The target is a protein containing a twin-arginine translocation signal domain. Its binding site spanned several strands and adjoining loops, and the binder was an antibody Fv.

Target sequence: MKRREFLKKASTVATIGGVVATAGCIGGGGGLEIQSHRASSGMFGGLEIVGTAKNTSSRTLSYAQVEAVFYDSRGTQLESGFDNINNLGAGRTWEFSIPYLGFDESRVHSYEVFAR

Starting design: VH: DVQLQESGPSLVKPSQTLSLTCSVTGDSITSGYYSWIRKFPGNRLEYMGYVKDDGSTNYNPSLKSRISITRDTSKNQYYLDLNSVTTEDTATYYCANNKDGYWGQGTLVTVSA VL: DIVLTQSPATLSVTPGNSVSLSCRASQSVSAYLHWYQQKSHESPRLLIKAASKLQSGIPSRFSGSGSGTDFTLSINSVETEDFGMYFCQQDKLKKLTFGGGTKLEIK

This is the structural model for those sequences.
């Protein structure tokens, strides 16, 4: 059973340790679309969310951001993180990387990603 | 605890290949990212490249085709080859485990005629 | 390339006083910024990972802060063993880069 009680908005929820490729981001303002995301262990260890986002509009986005919100197995919201980029050209894909900044990585059960 | 130790020649002639070995104990070289870094005279650090758990590598573009990082998992060792060296490659060379931040003691390599 | 600019180049301090070391990135590295200490005749030692995560075994007088482009390493009540070089390093991009370092020396 998925943990759906964290957020009611259209967002993609994934469990840590699973690979979920979903097209389910907060679209709208600016036309940034998250195309893939997964949990990973970074080059220096530590939990991170890596993926791709595309500017699907016809103009340069002067600022684009992806946020990850993390949850424990009970749905308690933990630390969040983000990545950003300036001047993302029309039709371009951006590879993002979002570090989990909390000290309690073992509590992390799931996450959601949002285009902003 | 993870320990890393560099070994190889301390003097290399220009145009030759610099070859170094990193011997690792206390961890498997297939359990993360293992790197080569060098420190030039004057305290400037330069990242050279890494090998990761699946054997894939990533190299500093400034070293382009001059660099090769390889490994022997049965010996728990990984290697640096730097081709066509010049006196500008004179530096202290370190191997390192990225995750835990353990570095070897470093080995000074001088490139001179 | 992401250029990391550390300031000041040299910092003179009397033991017992507190100091802050700056690292500025030429573009955002998010929190992918790490701090190392290198004492004379020793190898670098990782102090802070991911901007603010203190490594095991590092004294609590060390702390890190910042995200994006501006980062600070703080040492509360400097001890005599703290003198040496301090480097920041980023891995936001696959081409990892280091700052030029700050030398912490006795006043």

Numbering runs sequentially along each chain, and residues without a VH or VL label belong to the target. Initially, both antibody chains packed around the loop residues Met43 and Phe44. VL also reached Glu48, Phe82, Asp83 and the stretch from Ser97 to Glu105.

All structures, and all verdicts on whether binding rose, fell or held, came from computation rather than measurement. Each variant was built on and compared with the best design so far, called the reference.

## Variant 1: VL Lys92

Mutating VL Lys92 to Thr in CDR-L3 gave a large predicted loss. The lysine had formed a salt bridge with Asp83, whereas the variant could not be placed reliably on the target. Threonine, short and neutral, probably offered no substitute for that interaction.

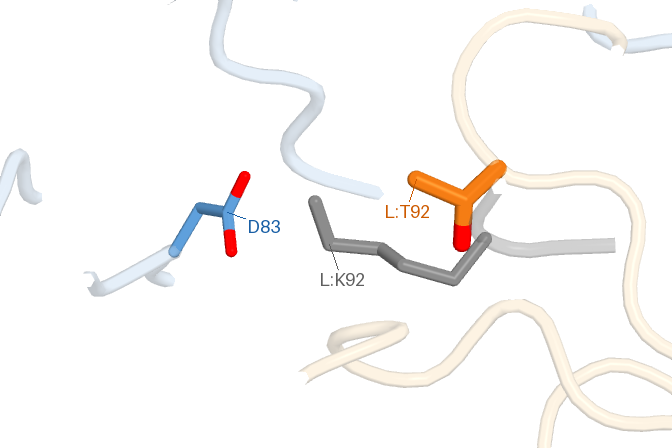
VL Lys92 to Thr beside Asp83, with the old side chain gray, the new one orange and target residues blue. The close-ups each come from a single predicted structure, whose polar contacts are dashed; some don't hold up in repeat predictions, and the text doesn't count them.

## Variant 2: VL Ser30

VL Ser30 to Asp, in CDR-L1, ranked far lower. Serine had hydrogen-bonded to the Phe82 backbone, and with aspartate the binding geometry became uncertain. A negative charge may have been unwelcome so near Asp83.

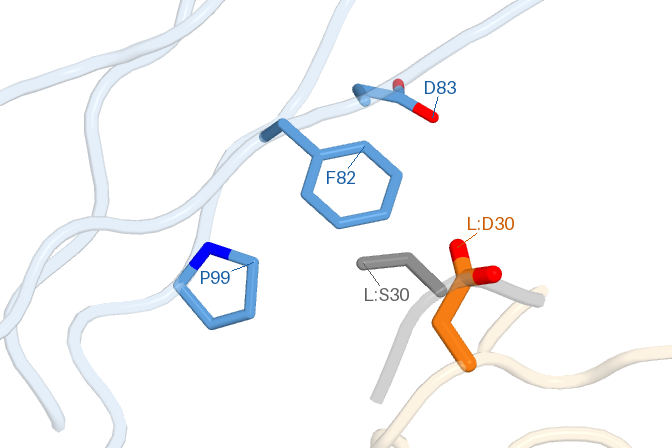
VL Ser30 to Asp, with Phe82, Asp83 and Pro99.

## Variant 3: VL Ser28 and Lys92

Combining VL Ser28 to Gln with VL Lys92 to Asn was strongly disfavored by the calculation. Position 28, in CDR-L1, had only grazed Asn84, while position 92 had supplied the salt bridge to Asp83. No dependable pose emerged. Shortening position 92 was a plausible cause, but the mutations were not separated.

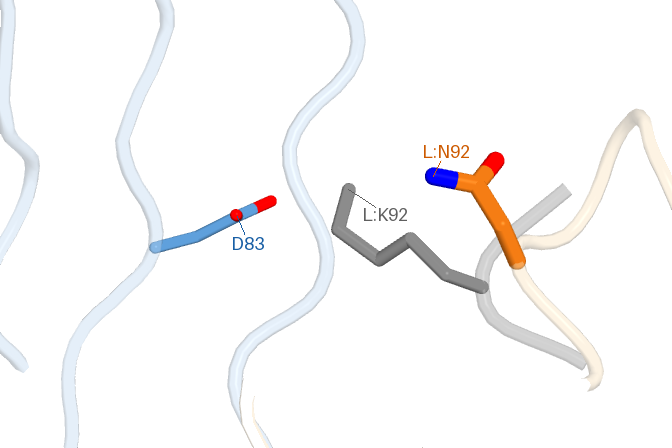
VL Lys92 to Asn, with Asp83.

## Variant 4: VL Leu96

VL Leu96 to Val, in CDR-L3, was predicted to stabilize the complex and became the reference. Leucine had touched Met43 and Phe44, while valine kept only Met43. Elsewhere, VH Tyr47 gained packing on Met43, VL Lys92 on Ser97 and VL Leu93 on Glu95, although VL Lys53 lost its salt bridge with Glu105. The smaller side chain may have let the surrounding residues settle closer.

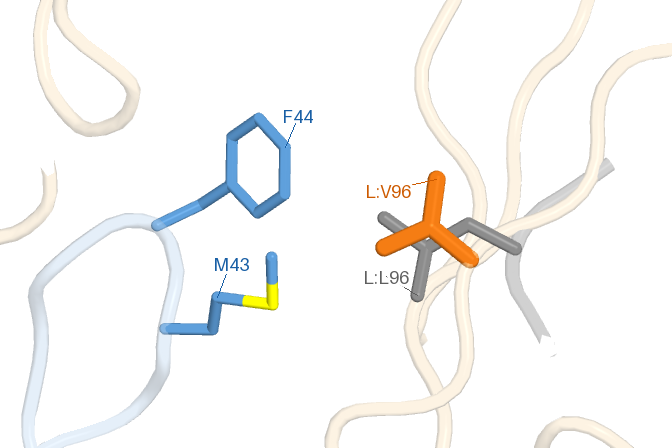
VL Leu96 to Val, with Met43 and Phe44.

## Variant 5: VL Tyr32

VL Tyr32 to Phe, in CDR-L1, brought a predicted loss. The ring still packed on Glu48, Ser97 and Pro99 and now touched Ile98, but the hydrogen bonds to Glu48 and Ser97 disappeared with the hydroxyl. Packing apparently could not make up for them.

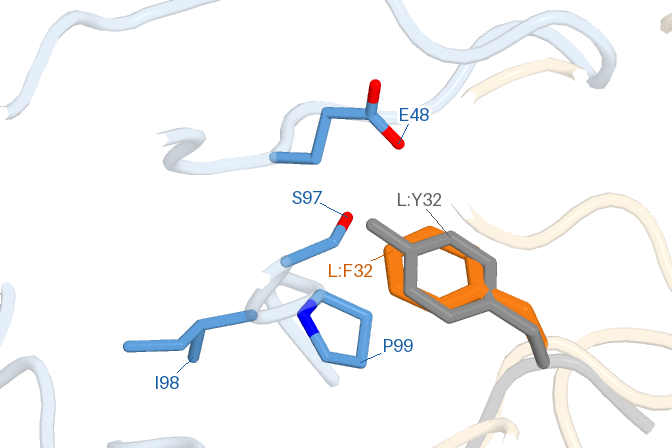
VL Tyr32 to Phe, with Glu48, Ser97, Ile98 and Pro99.

## Variant 6: VH Asn98 and VL Lys53

Together, VH Asn98 to Thr and VL Lys53 to Arg ranked higher, and both were carried forward. In CDR-H3, threonine kept the packing on Phe44 and added a hydrogen bond to the Met43 backbone. In CDR-L2, arginine retained the Gly102 backbone bond and Phe103 packing, and traded packing on Leu101 for a bond to its backbone, a role suited to the hydrogen-donating guanidinium group.

VH Lys99 and VL Leu46 also gained packing on Phe44, while VL Lys49 lost its bond to that residue's backbone. Neither mutation could be credited alone.

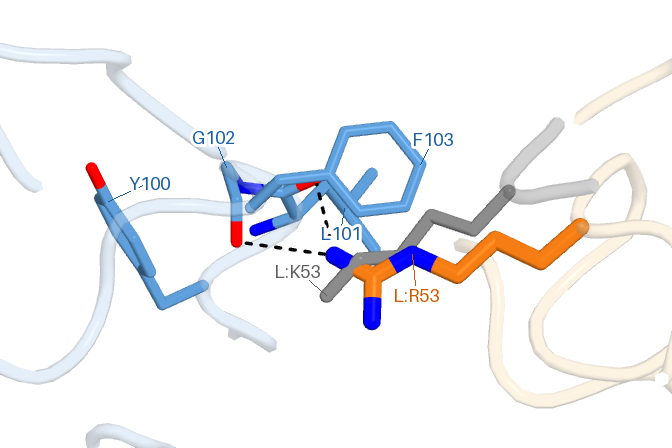
VL Lys53 to Arg, with Tyr100, Leu101, Gly102 and Phe103.

## Variant 7: VL Ser30 and Tyr32

VL Ser30 to Gly with VL Tyr32 to Leu was predicted to destabilize the complex severely. Glycine lost the bond to the Phe82 backbone and merely skimmed the surface. Leucine kept Pro99 but gave up bonding and packing with Glu48 and Ser97. Removing these CDR-L1 hydroxyls and the ring together probably explained the result.

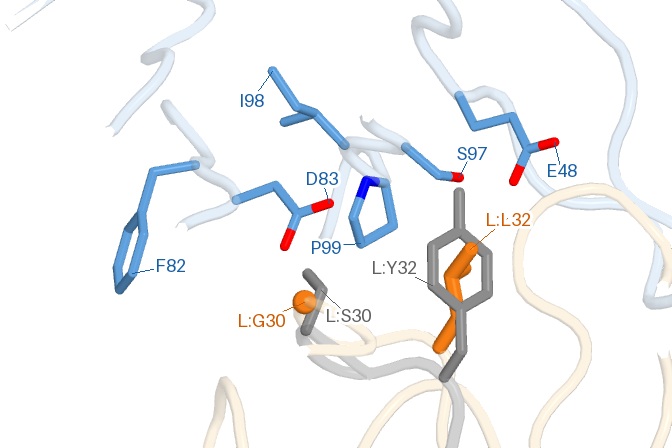
VL Tyr32 to Leu and VL Ser30 to Gly, with Glu48, Phe82, Asp83 and Ser97 to Pro99.

## Variant 8: VH Tyr50

VH Tyr50 to Phe, in CDR-H2, left predicted binding essentially unchanged and was not adopted. Either ring packed on Met43, suggesting that this hydroxyl, unlike that of VL Tyr32, contributed little.

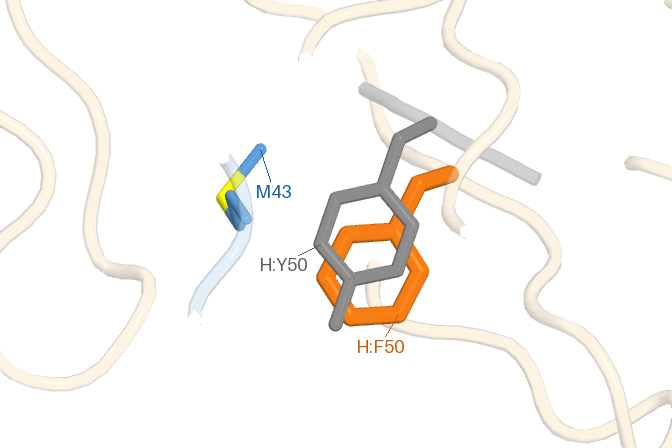
VH Tyr50 to Phe, with Met43.

## Variant 9: VL Lys94

The calculation strongly disfavored VL Lys94 to Pro in CDR-L3. In the reference, lysine packed on Met43 and formed a salt bridge with Glu48, but proline held no consistent contact. Neighboring VL Leu93 lost Glu95 and Ser97, and VL Tyr36 replaced VL Lys49 against Phe44. Besides removing the charge, proline may have distorted the loop.

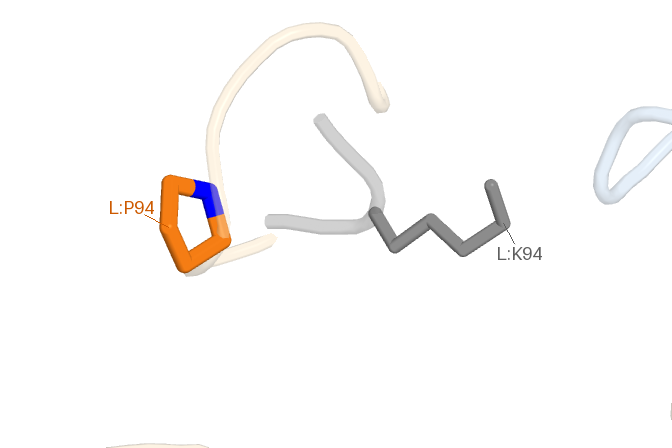
VL Lys94 to Pro, with the old binder laid onto the new pose and no target residue near enough to draw.

## Variant 10: VL Lys92

A predicted gain followed from VL Lys92 to Tyr, which joined the reference. Tyrosine exchanged the Asp83 salt bridge for a hydrogen bond and packing, while staying against Ser97. VH Thr98 also gained packing on Met43. Positive charge was therefore dispensable here. Given the earlier threonine and asparagine results, what mattered was probably a polar group with enough reach.

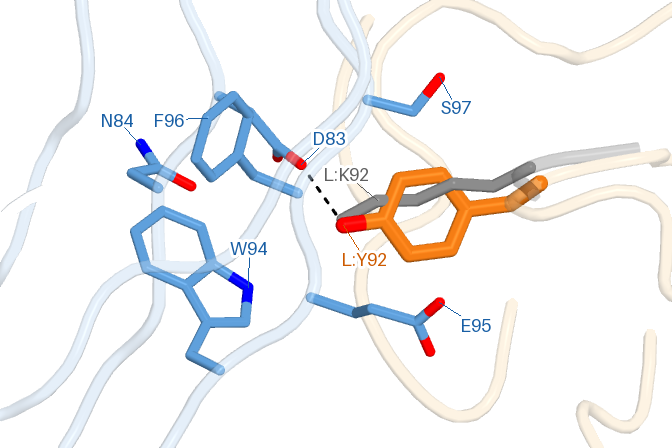
VL Lys92 to Tyr, with Asp83, Asn84 and Trp94 to Ser97.

## Variant 11: VL Ser30

On the updated reference, VL Ser30 to Asp ranked far lower, again without a trustworthy pose. Serine by then only brushed Phe82, Asp83, Ser97 and Pro99, so a lost hydrogen bond was an unlikely explanation. Repulsion from Asp83 or crowding fitted both attempts better.

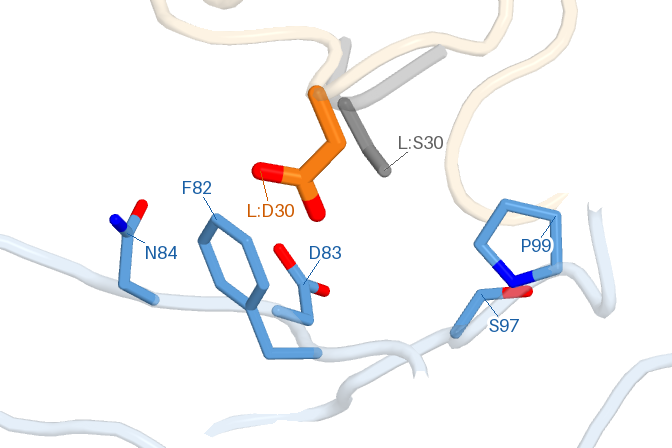
VL Ser30 to Asp, laid onto the earlier design's pose, with Phe82, Asp83, Asn84, Ser97 and Pro99.

## Variant 12: VL Tyr32 and Arg53

Pairing VL Tyr32 to Gln with VL Arg53 to Leu produced a large predicted loss. Glutamine preserved the bonds to Glu48 and Ser97 but packed only on Pro99. Leucine lay against Leu101 and Phe103, unable to reproduce arginine's backbone bonds.

New contacts from VL Ser30 to Asp83 and Ser97, and from VL Lys94 to Ser40, came alongside lost packing on Met43, Phe44 and Leu101 elsewhere. Either mutation, or both, could have been responsible.

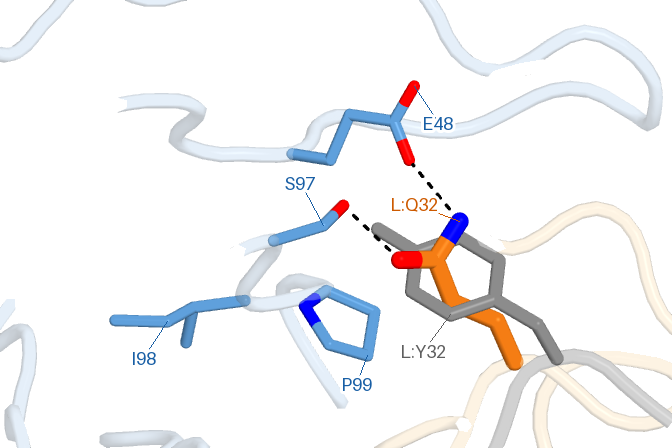
VL Tyr32 to Gln, with Glu48, Ser97, Ile98 and Pro99.

## Variant 13: VL Leu93

VL Leu93 to Met, in CDR-L3, was disfavored by the calculation. Methionine kept the packing on Glu95 and added Ser97, so the contacts did not explain the decline.

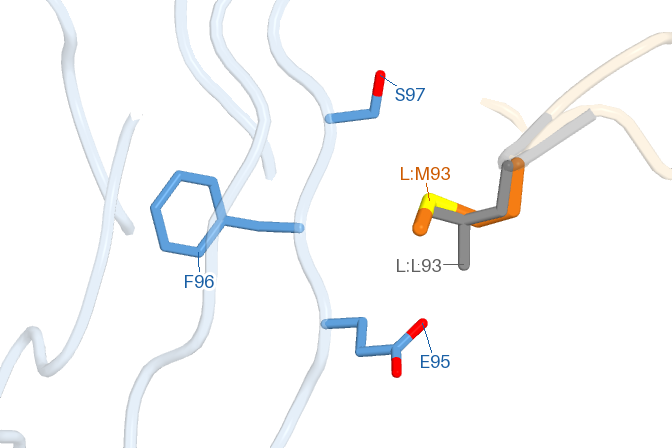
VL Leu93 to Met, with Glu95, Phe96 and Ser97.

## Variant 14: VL Leu93

VL Leu93 to Gly was predicted to destabilize the complex markedly. The packing on Glu95 vanished with nothing lasting in its place, and glycine may also have loosened the loop. Together with the methionine result, this suggested a preference for leucine's branched shape.

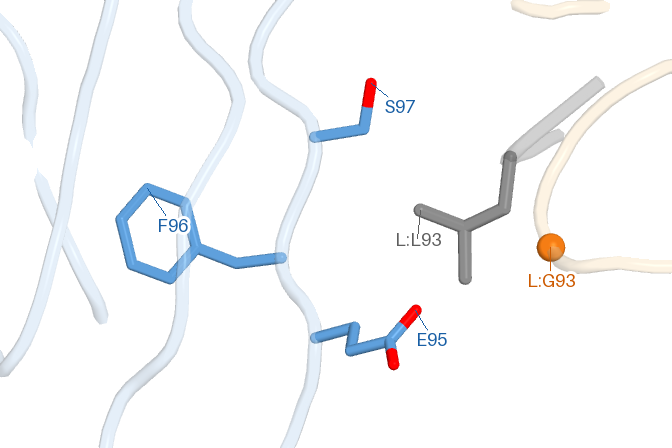
VL Leu93 to Gly, with Glu95, Phe96 and Ser97.

## Variant 15: VL Arg53

VL Arg53 to Pro ranked lower. Arginine's bonds to the Leu101 and Gly102 backbone and its packing on Phe103 all disappeared, as did packing by VH Tyr33 on Gly42 and VL Ala31 on Leu101. With neither reach nor a hydrogen donor, proline presumably could not hold this target loop.

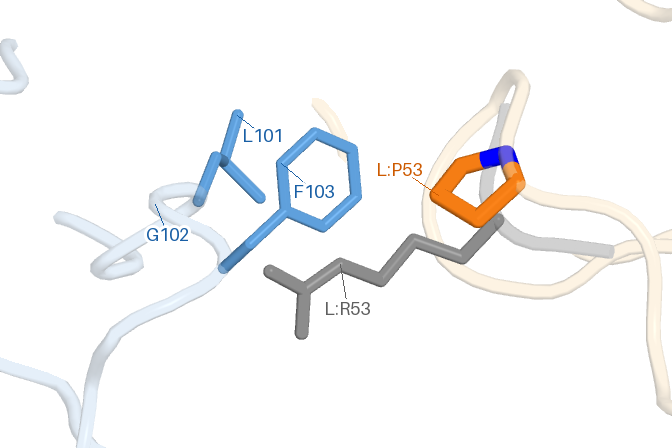
VL Arg53 to Pro, with Leu101, Gly102 and Phe103.

## Variant 16: VL Ala31 and Tyr32

VL Ala31 to Lys plus VL Tyr32 to Gln, both in CDR-L1, led to a large predicted loss. The pose shifted. Lysine touched Leu101 as alanine had, but glutamine packed on Pro99 and Leu101, abandoning Glu48 and Ser97.

VH Tyr33 lost its bond to the Ser41 backbone, and VH Lys52 approached the similarly charged Arg38. A new salt bridge between VL Arg53 and Glu105 evidently did not compensate. Neither mutation was tested alone.

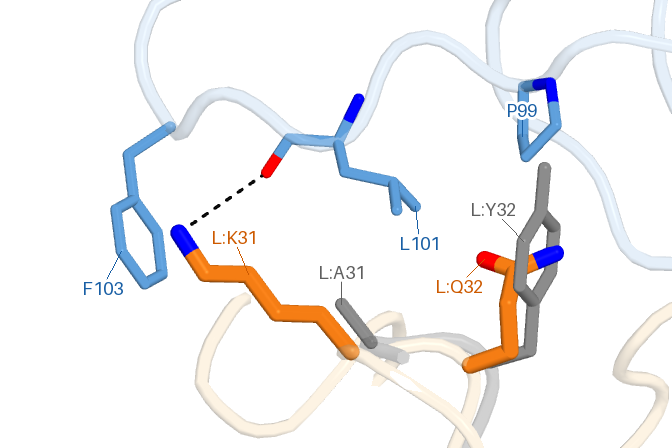
VL Tyr32 to Gln and VL Ala31 to Lys, with Pro99, Leu101 and Phe103 and the old binder laid onto the new pose.

## Variant 17: VH Thr98

VH Thr98 to His was about neutral in the calculation and was not kept. Histidine packed on Met43 and Phe44 as threonine had, but lacked the bond to the Met43 backbone, and VH Tyr47 lost Met43. That bond appeared dispensable, or was offset by the larger ring.

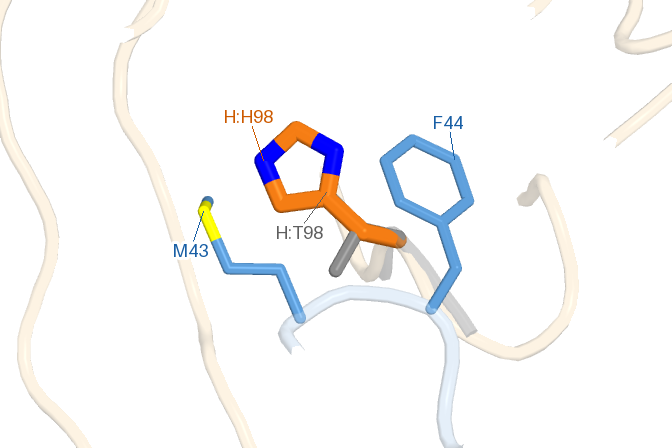
VH Thr98 to His, with Met43 and Phe44.

## The resulting design

Variant 10 was the best overall, carrying VH Asn98 to Thr, VL Lys53 to Arg, VL Lys92 to Tyr and VL Leu96 to Val. It ranked far higher than the starting design, and its interface was predicted with confidence.

Final design: VH: DVQLQESGPSLVKPSQTLSLTCSVTGDSITSGYYSWIRKFPGNRLEYMGYVKDDGSTNYNPSLKSRISITRDTSKNQYYLDLNSVTTEDTATYYCANTKDGYWGQGTLVTVSA VL: DIVLTQSPATLSVTPGNSVSLSCRASQSVSAYLHWYQQKSHESPRLLIKAASRLQSGIPSRFSGSGSGTDFTLSINSVETEDFGMYFCQQDYLKKVTFGGGTKLEIK

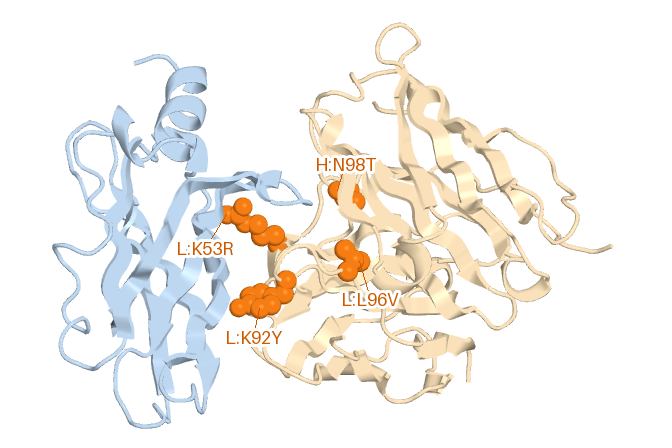
The whole final complex, with the target pale blue, the binder pale orange and side chains that differ from the start as orange spheres.

## What the predictions favored

The modelled interface centered on enclosing Met43 and Phe44. VH Tyr33, Tyr47 and Tyr50 packed on the methionine, and VH Lys99 and VL His34, Leu46, Lys49 and Gln89 on the phenylalanine. Here the predictions favored valine over leucine at VL 96, and accepted Tyr or Phe at VH 50 and Thr or His at VH 98.

Along the strands, they favored side chains that both packed and made polar contacts: VL Tyr32 at Glu48 and Ser97, VL Tyr92 at Asp83, and VL Lys94 at Met43 and Glu48. Leucine was preferred at VL 93, against Glu95. Arginine at VL 53 suited the backbone of Leu101 and Gly102, although its gain was never isolated.

The calculations argued against aspartate at VL 30, short side chains at VL 92, methionine or glycine at VL 93, and proline at VL 53 or 94. Every variant that replaced VL Tyr32 also ranked lower.